Designing a nanobody against a Ruminococcus YlbF family regulator

The helical site on this Ruminococcus YlbF family regulator poses a problem of mixed chemistry. Nonpolar and aromatic side chains lie among charged and polar ones, so a binder must cover greasy surface without stranding polar groups away from water. No experimental measurements are used here: structures and binding effects alike are computational predictions.

The target sequence is: MTEVEAAVRQLGKAIQADPRYQAYWKAKTDNDADTELQENIQAFNLKKMSYQHETKKLEENRNPEKLEKLEQEIQALYLQIMENPNMQAFDTAKQAMNMMMQEVDTILSLCANGEDPDRCHPDLTNCTGNCSSCGGCH

The starting nanobody (VHH) is: QVQLVESGGGLVQAGGSLRLSCAASGSTELYHTDGWYRQAPGKQRDFLAVIIIYPMISYADSVKGRFTISRDNAKNTAYLQMNSLKVEDTAVYYCAANFVEDIMVRYWGQGTQVTVSS

Numbering runs sequentially along each chain, not by an antibody scheme. Substitutions are always in the binder and are made on the best design so far, initially the starting nanobody.

1. What consequence do I53V, Y54T, E101V and R106Y have for binding? In CDR2, I53 rests on target Y51 and Q52, while Y54 has no steady partner; in CDR3, E101 grazes target K48 and R106 lies against target M82. Predicted binding becomes weaker, and the design is dropped. V53 keeps its partners, T54 and V101 make only light contact, and Y106 adds hydrogen bonds to target Y78 and, through backbone, K94. Binder I103 loses target M82, which may offset those gains.

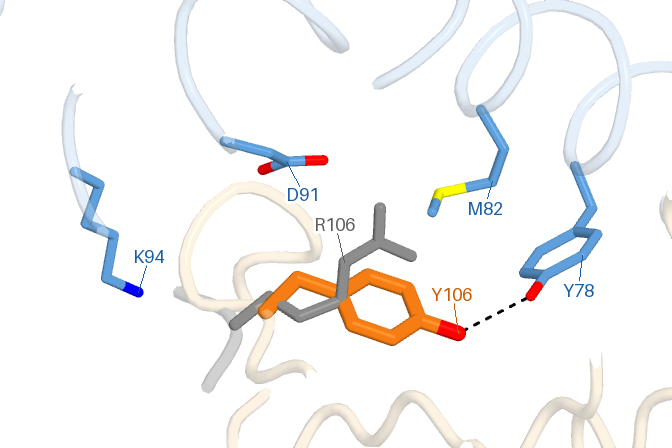
R106Y is shown with target Y78, M82, D91 and K94, with the old side chain gray, the new one orange and target residues blue. Dashes in these pictures mark polar contacts in a single prediction; only those that persist from model to model count as bonds in the text.

2. How do V50T, I52M, I103L and R106S compare with the best design so far? Binder V50, I52 and I103 surround target Y78, both isoleucines also reach target F44, and R106 meets target M82. The design probably underperforms by a wide margin and is discarded. No reliable bound arrangement emerges. Disturbing several nonpolar contacts together is a plausible cause.

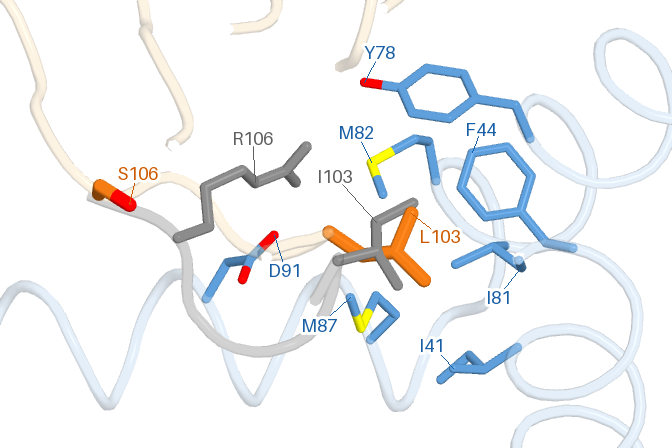
I103L and R106S are shown with target I41, F44, Y78, I81 and M82.

3. Do the CDR2 substitutions V50I, P55A, I57Y and S58L leave binding intact? V50 touches target Y78, P55 brushes target Y51, and both I57, by a backbone hydrogen bond, and S58 engage target Q75. No, they are predicted to impair it and are not kept. I50 and Y57 preserve their contacts, L58 adds target L79, and A55 has no steady partner. These small changes do not explain the decline.

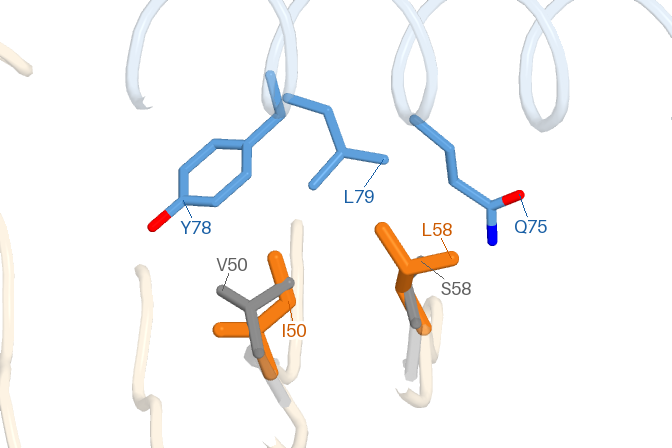
S58L and V50I are shown with target Q75, Y78 and L79.

4. What happens to binding with P55W, M56Y, I57H and R106L? Binder M56 nestles among target Y51, E71, I74 and Q75, while the other three meet target Y51, Q75 and M82, respectively. Predicted binding becomes much weaker, and the set is dropped. The binder cannot be placed with confidence, perhaps because three consecutive bulky rings crowd CDR2.

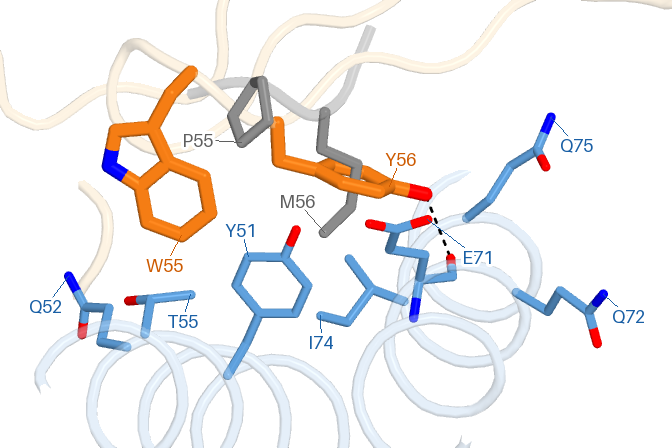
M56Y and P55W are shown with target Y51, E71, I74 and Q75.

5. How does a design with T33M, I52S, I103Y and M104Q fare? T33 in CDR1, I52 and I103 all touch target Y78, and M104 in CDR3 covers target I41, M87 and F90. It probably falls far short of the starting nanobody, which stays. There is no dependable complex to inspect, but making three greasy side chains more polar may undermine the packing.

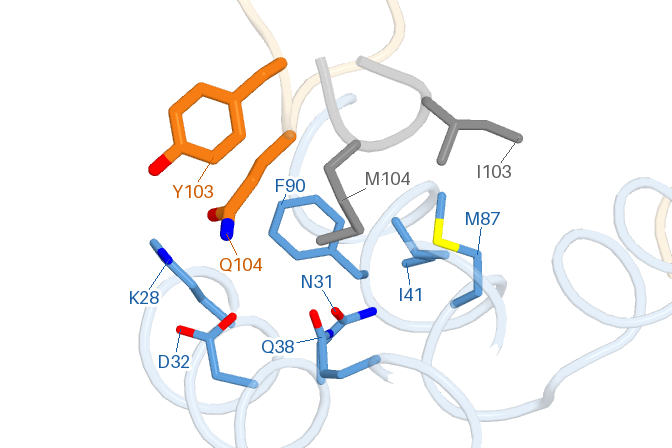
I103Y and M104Q, laid onto the earlier design's pose, are shown with target K28, D32, I41, M87 and F90.

6. Does R106V alone leave binding intact? This CDR3 arginine leans on target M82. Yes, and it is predicted to improve it, so R106V is carried forward. Valine keeps the M82 contact. Elsewhere, binder H32 gains target F44 and K48, hydrogen bonding to the latter, while binder T33 and I103 give up some packing. A compact, uncharged side chain probably suits the methionine's surroundings better than arginine does.

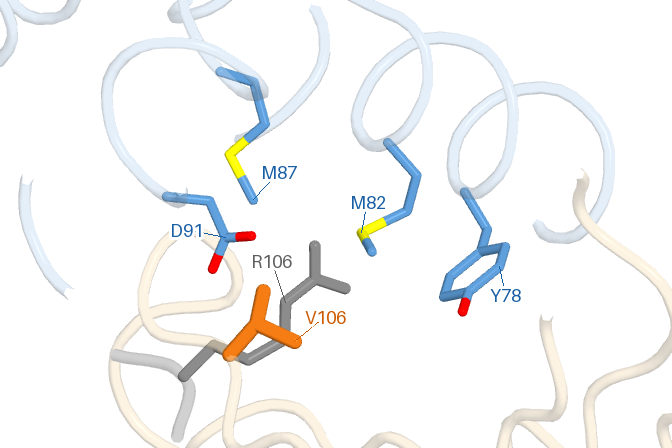
R106V is shown with target Y78, M82, M87 and D91.

7. What consequence does V106F have, given that the valine sits against target M82? Predicted binding becomes weaker, so valine stays. The ring lies on target M87 and D91 instead, and hydrogen bonds disappear between binder I57 and target Q75 and between binder W108 and target D91. Both side chains are nonpolar, so the likely problem is bulk that disturbs other contacts.

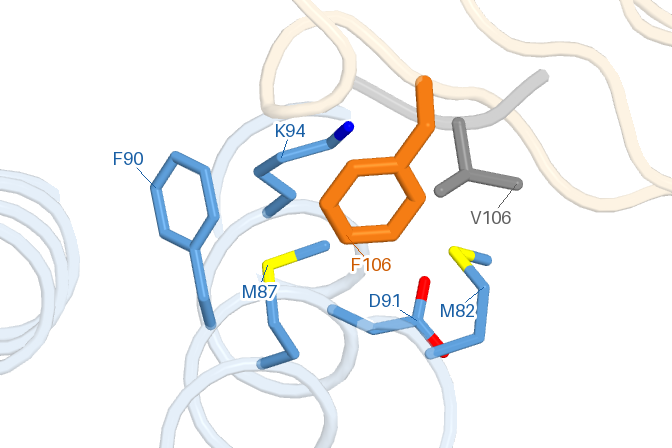
V106F is shown with target M82, M87, F90, D91 and K94.

8. How do I57V, S58A, N98Y and I103L compare with the best design so far? Binder I57 and S58 engage target Q75, N98 in CDR3 skims target Y78 and M82, and I103 covers target I41, F44 and I81. The design probably underperforms and is set aside. Y98 hydrogen bonds to target Y78 and L103 adds target Y78 and M82, but A58 leaves target Q75 and binder H32 loses its partners. The gains may not repay those losses.

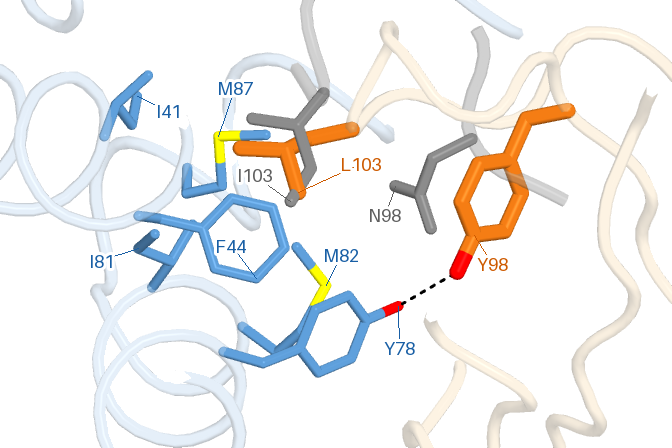
I103L and N98Y are shown with target I41, F44, Y78, I81 and M82.

9. Does binding survive I52F, S58Y, I103V and M104Y unharmed? Binder I52 sits among target F44, I74, Q75 and Y78, S58 meets target Q75, and I103 and M104 share target I41. No, predicted binding suffers, and none is kept. F52 and Y58 retain their partners, but the binder shifts: Y104 takes over target F44 and I81, leaving V103 with only glancing contacts. The added rings may force a less favorable fit.

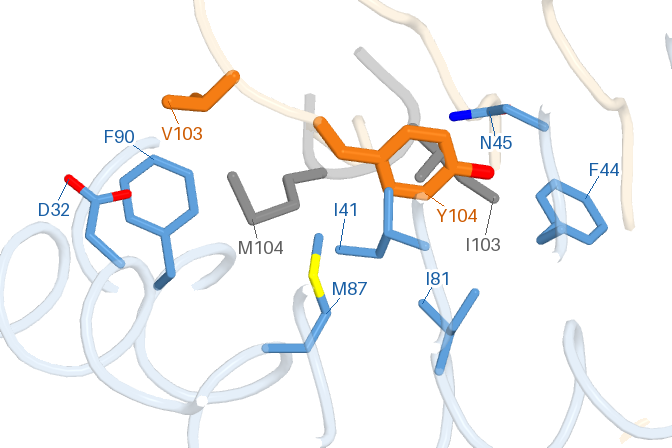
M104Y and I103V are shown with target D32, I41, F44, I81, M87 and F90.

10. What do I52R, S58Y, V105S and V106A do to binding? I52 occupies the patch around target F44 and Y78, S58 touches target Q75, V105 grazes target K94, and V106 rests on target M82. Predicted binding becomes much weaker, and the design is dropped. No trustworthy placement results. Putting arginine's charge into a largely nonpolar patch is a likely contributor, though it is not tested alone.

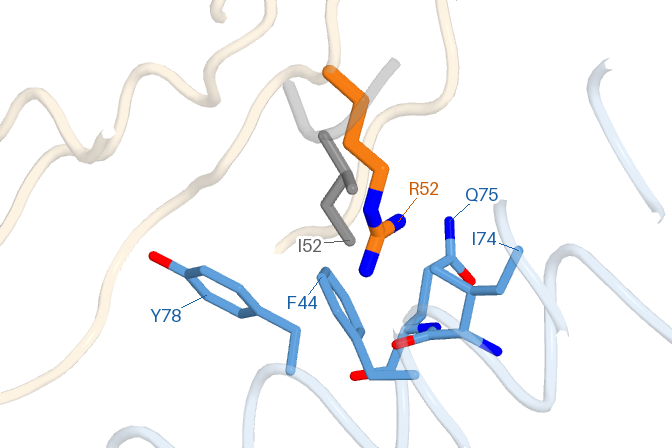
I52R, laid onto the earlier design's pose, is shown with target F44, I74, Q75 and Y78.

11. How do I53L, P55V, M56I and V106T measure up? The three CDR2 residues gather around target Y51, P55 only loosely, while V106 touches target M82. The design probably matches the best design so far, which is retained. L53 and I56 keep their partners and V55 settles onto target Y51, whereas T106 makes only faint contact and binder H32 loses target F44 and K48. Gains and losses seem to cancel.

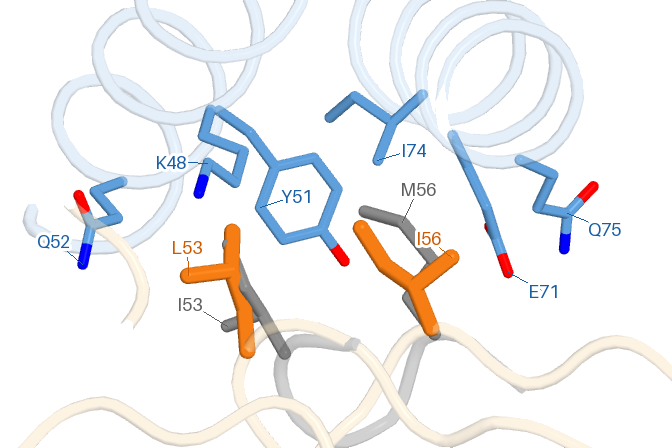
M56I and I53L are shown with target K48, Y51, Q52, E71, I74 and Q75.

12. Do I52V, I53S, P55H and S58V leave binding intact? In CDR2, I52 reaches target F44, I74, Q75 and Y78, I53 covers target K48, Y51 and Q52, P55 brushes target Y51, and S58 meets target Q75. No, they are predicted to impair it severely and are discarded. The bound arrangement is uncertain; shortening both isoleucines may remove too much nonpolar surface.

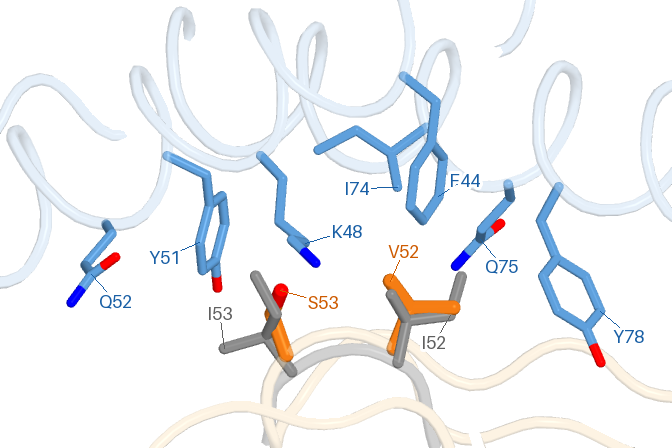
I52V and I53S are shown with target F44, K48, Y51, Q52, I74, Q75 and Y78.

13. What consequence do H32D, M56I, E101G and M104A have? H32 in CDR1 touches target F44 and hydrogen bonds to target K48, M56 lies between target Y51 and Q75, E101 has no steady partner, and M104 contacts target N31, I41 and M87. Predicted binding becomes stronger, and all four are carried forward. Binder D32 forms a salt bridge with target K48, I56 keeps the methionine's partners, and G101 and A104 touch only lightly. Binder Q110 also gains a hydrogen bond to the backbone of target C127. The charge pair is an appealing explanation, but its share is not isolated.

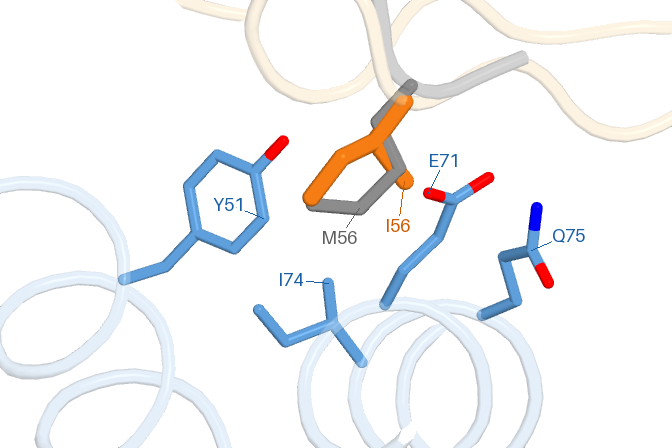
M56I is shown with target Y51, E71, I74 and Q75.

14. How does I53L alone compare with the best design so far? The isoleucine lies across target K48, Y51 and Q52. The design probably performs about equally and is not adopted. Leucine holds target K48 and Q52 but releases Y51, suggesting that this position tolerates either branching pattern.

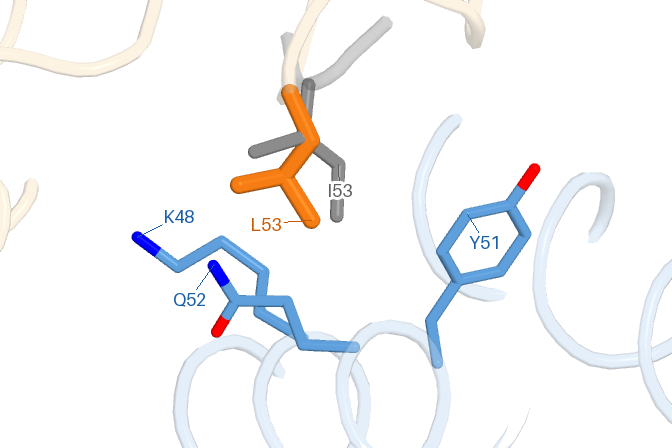
I53L is shown with target K48, Y51 and Q52.

15. Is binding preserved with T33A, P55T, I103Y and A104L? Binder T33 now has no steady partner, P55 rests on target Y51, I103 covers target I41, F44, Y78 and I81, and A104 skims the area around target M87. No, predicted binding is impaired, and the set is dropped. The binder repositions, with Y103 hydrogen bonding to target K28 and D32 and L104 covering target I81, M82 and M87. Binder Y37 and F47 lose their hold on target Y78, which may outweigh the new contacts.

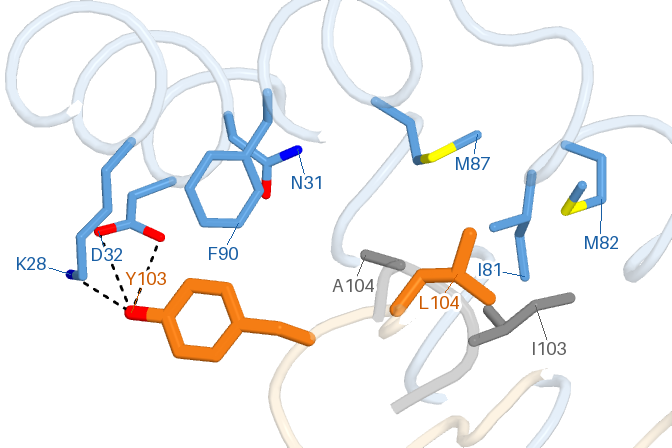
I103Y and A104L are shown with target K28, D32, I81, M82 and M87, with the old binder laid onto the new pose.

16. What follows from I52L, I57R, N98D and G101A? I52 sits beside target F44 and Y78, I57 makes a backbone hydrogen bond with target Q75, N98 grazes target Y78 and M82, and G101 grazes target N45. Predicted binding becomes much weaker, so none is kept. L52 and R57 preserve their contacts, D98 and A101 have no steady ones, and binder I53, I56 and I103 each shed some packing. The contacts hardly explain so large a drop, though an unpaired charge near target M82 could be costly.

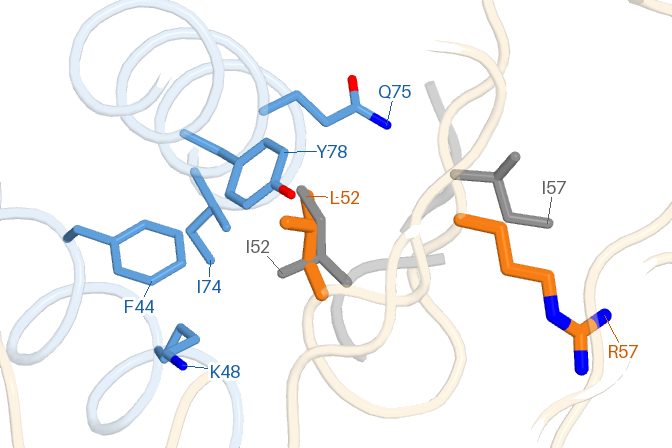
I52L and I57R are shown with target F44, K48, I74, Q75 and Y78.

17. How does a design with I53L, S58K, N98V and I103R fare? I53 touches target K48, Y51 and Q52, S58 meets target Q75, N98 skims target Y78 and M82, and I103 covers target I41, F44, Y78 and I81. It probably outperforms the best design so far, and all four are carried forward. The binder shifts, and R103 forms a salt bridge with target D32 while lying along target F90 and K28, despite the lysine's like charge. V98 rests on target M82, K58 adds target L79, L53 keeps target K48, and binder V100 now covers target F44. Arginine may work because it finds a counter-charge while the valines cover nonpolar surface, but the credit belongs to the set.

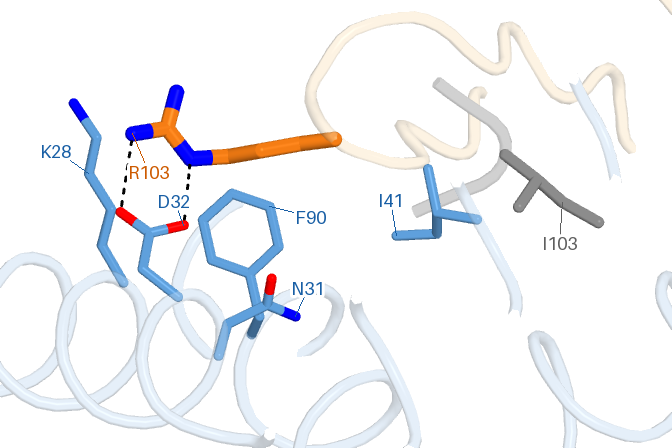
I103R is shown with target K28, N31, D32, I41 and F90, with the old binder laid onto the new pose.

18. Does Y31D leave binding intact? This CDR1 tyrosine has no lasting contact with the target. Yes, predicted binding is essentially untouched, and the substitution is not adopted. Aspartate finds no partner either, which probably explains why such a different side chain matters so little.

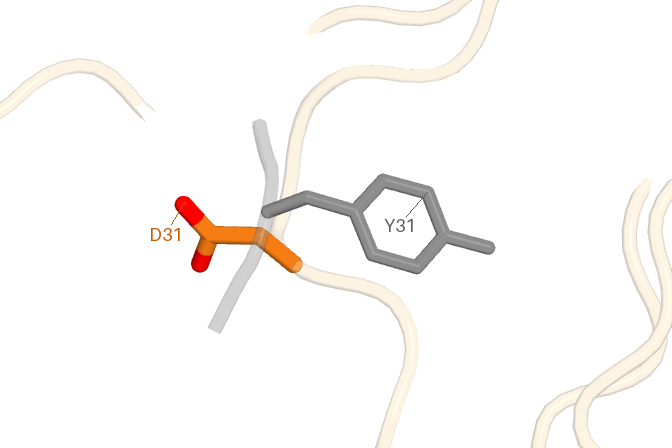
Y31D is shown with no target residue close enough to be drawn.

The best design overall is design 17, predicted to bind far better than the starting nanobody through a confidently modelled interface. It carries H32D, I53L, M56I, S58K, N98V, E101G, I103R, M104A and R106V.

Its sequence is: QVQLVESGGGLVQAGGSLRLSCAASGSTELYDTDGWYRQAPGKQRDFLAVIILYPIIKYADSVKGRFTISRDNAKNTAYLQMNSLKVEDTAVYYCAAVFVGDRAVVYWGQGTQVTVSS

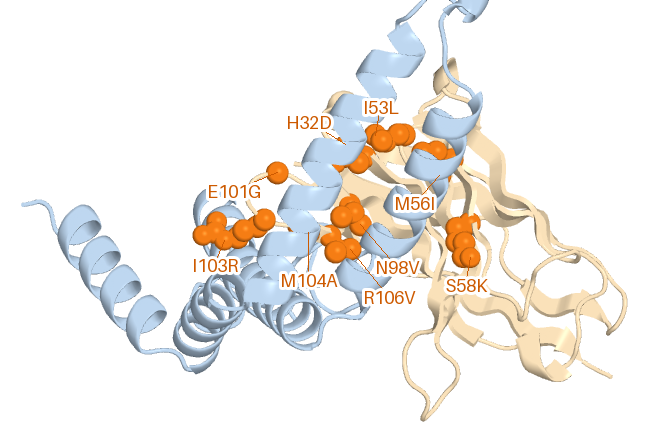
The whole final complex is shown with the target pale blue, the binder pale orange and side chains that differ from the start as orange spheres.

The predictions favor a largely nonpolar center around target Y78, built from binder T33, F47, V50 and I52, with a hydrogen bond from framework Y37. Isoleucine is the safest choice at binder position 52: every design replacing it fares worse, although each also carries other substitutions. Aliphatic side chains suit binder positions 53 and 56, and compact valines at 98 and 106 cover target M82. Of the gains, only R106V is demonstrated alone.

Around that center, the predictions favor paired charges, with binder D32 facing target K48 and binder R103 facing target D32, accompanied by small residues at binder positions 101 and 104. They argue against an aromatic ring at 106 and, less directly, against crowding CDR2 with rings or making its nonpolar core polar. Extra contacts alone are a poor guide, since several designs gain them and are still predicted to bind more weakly.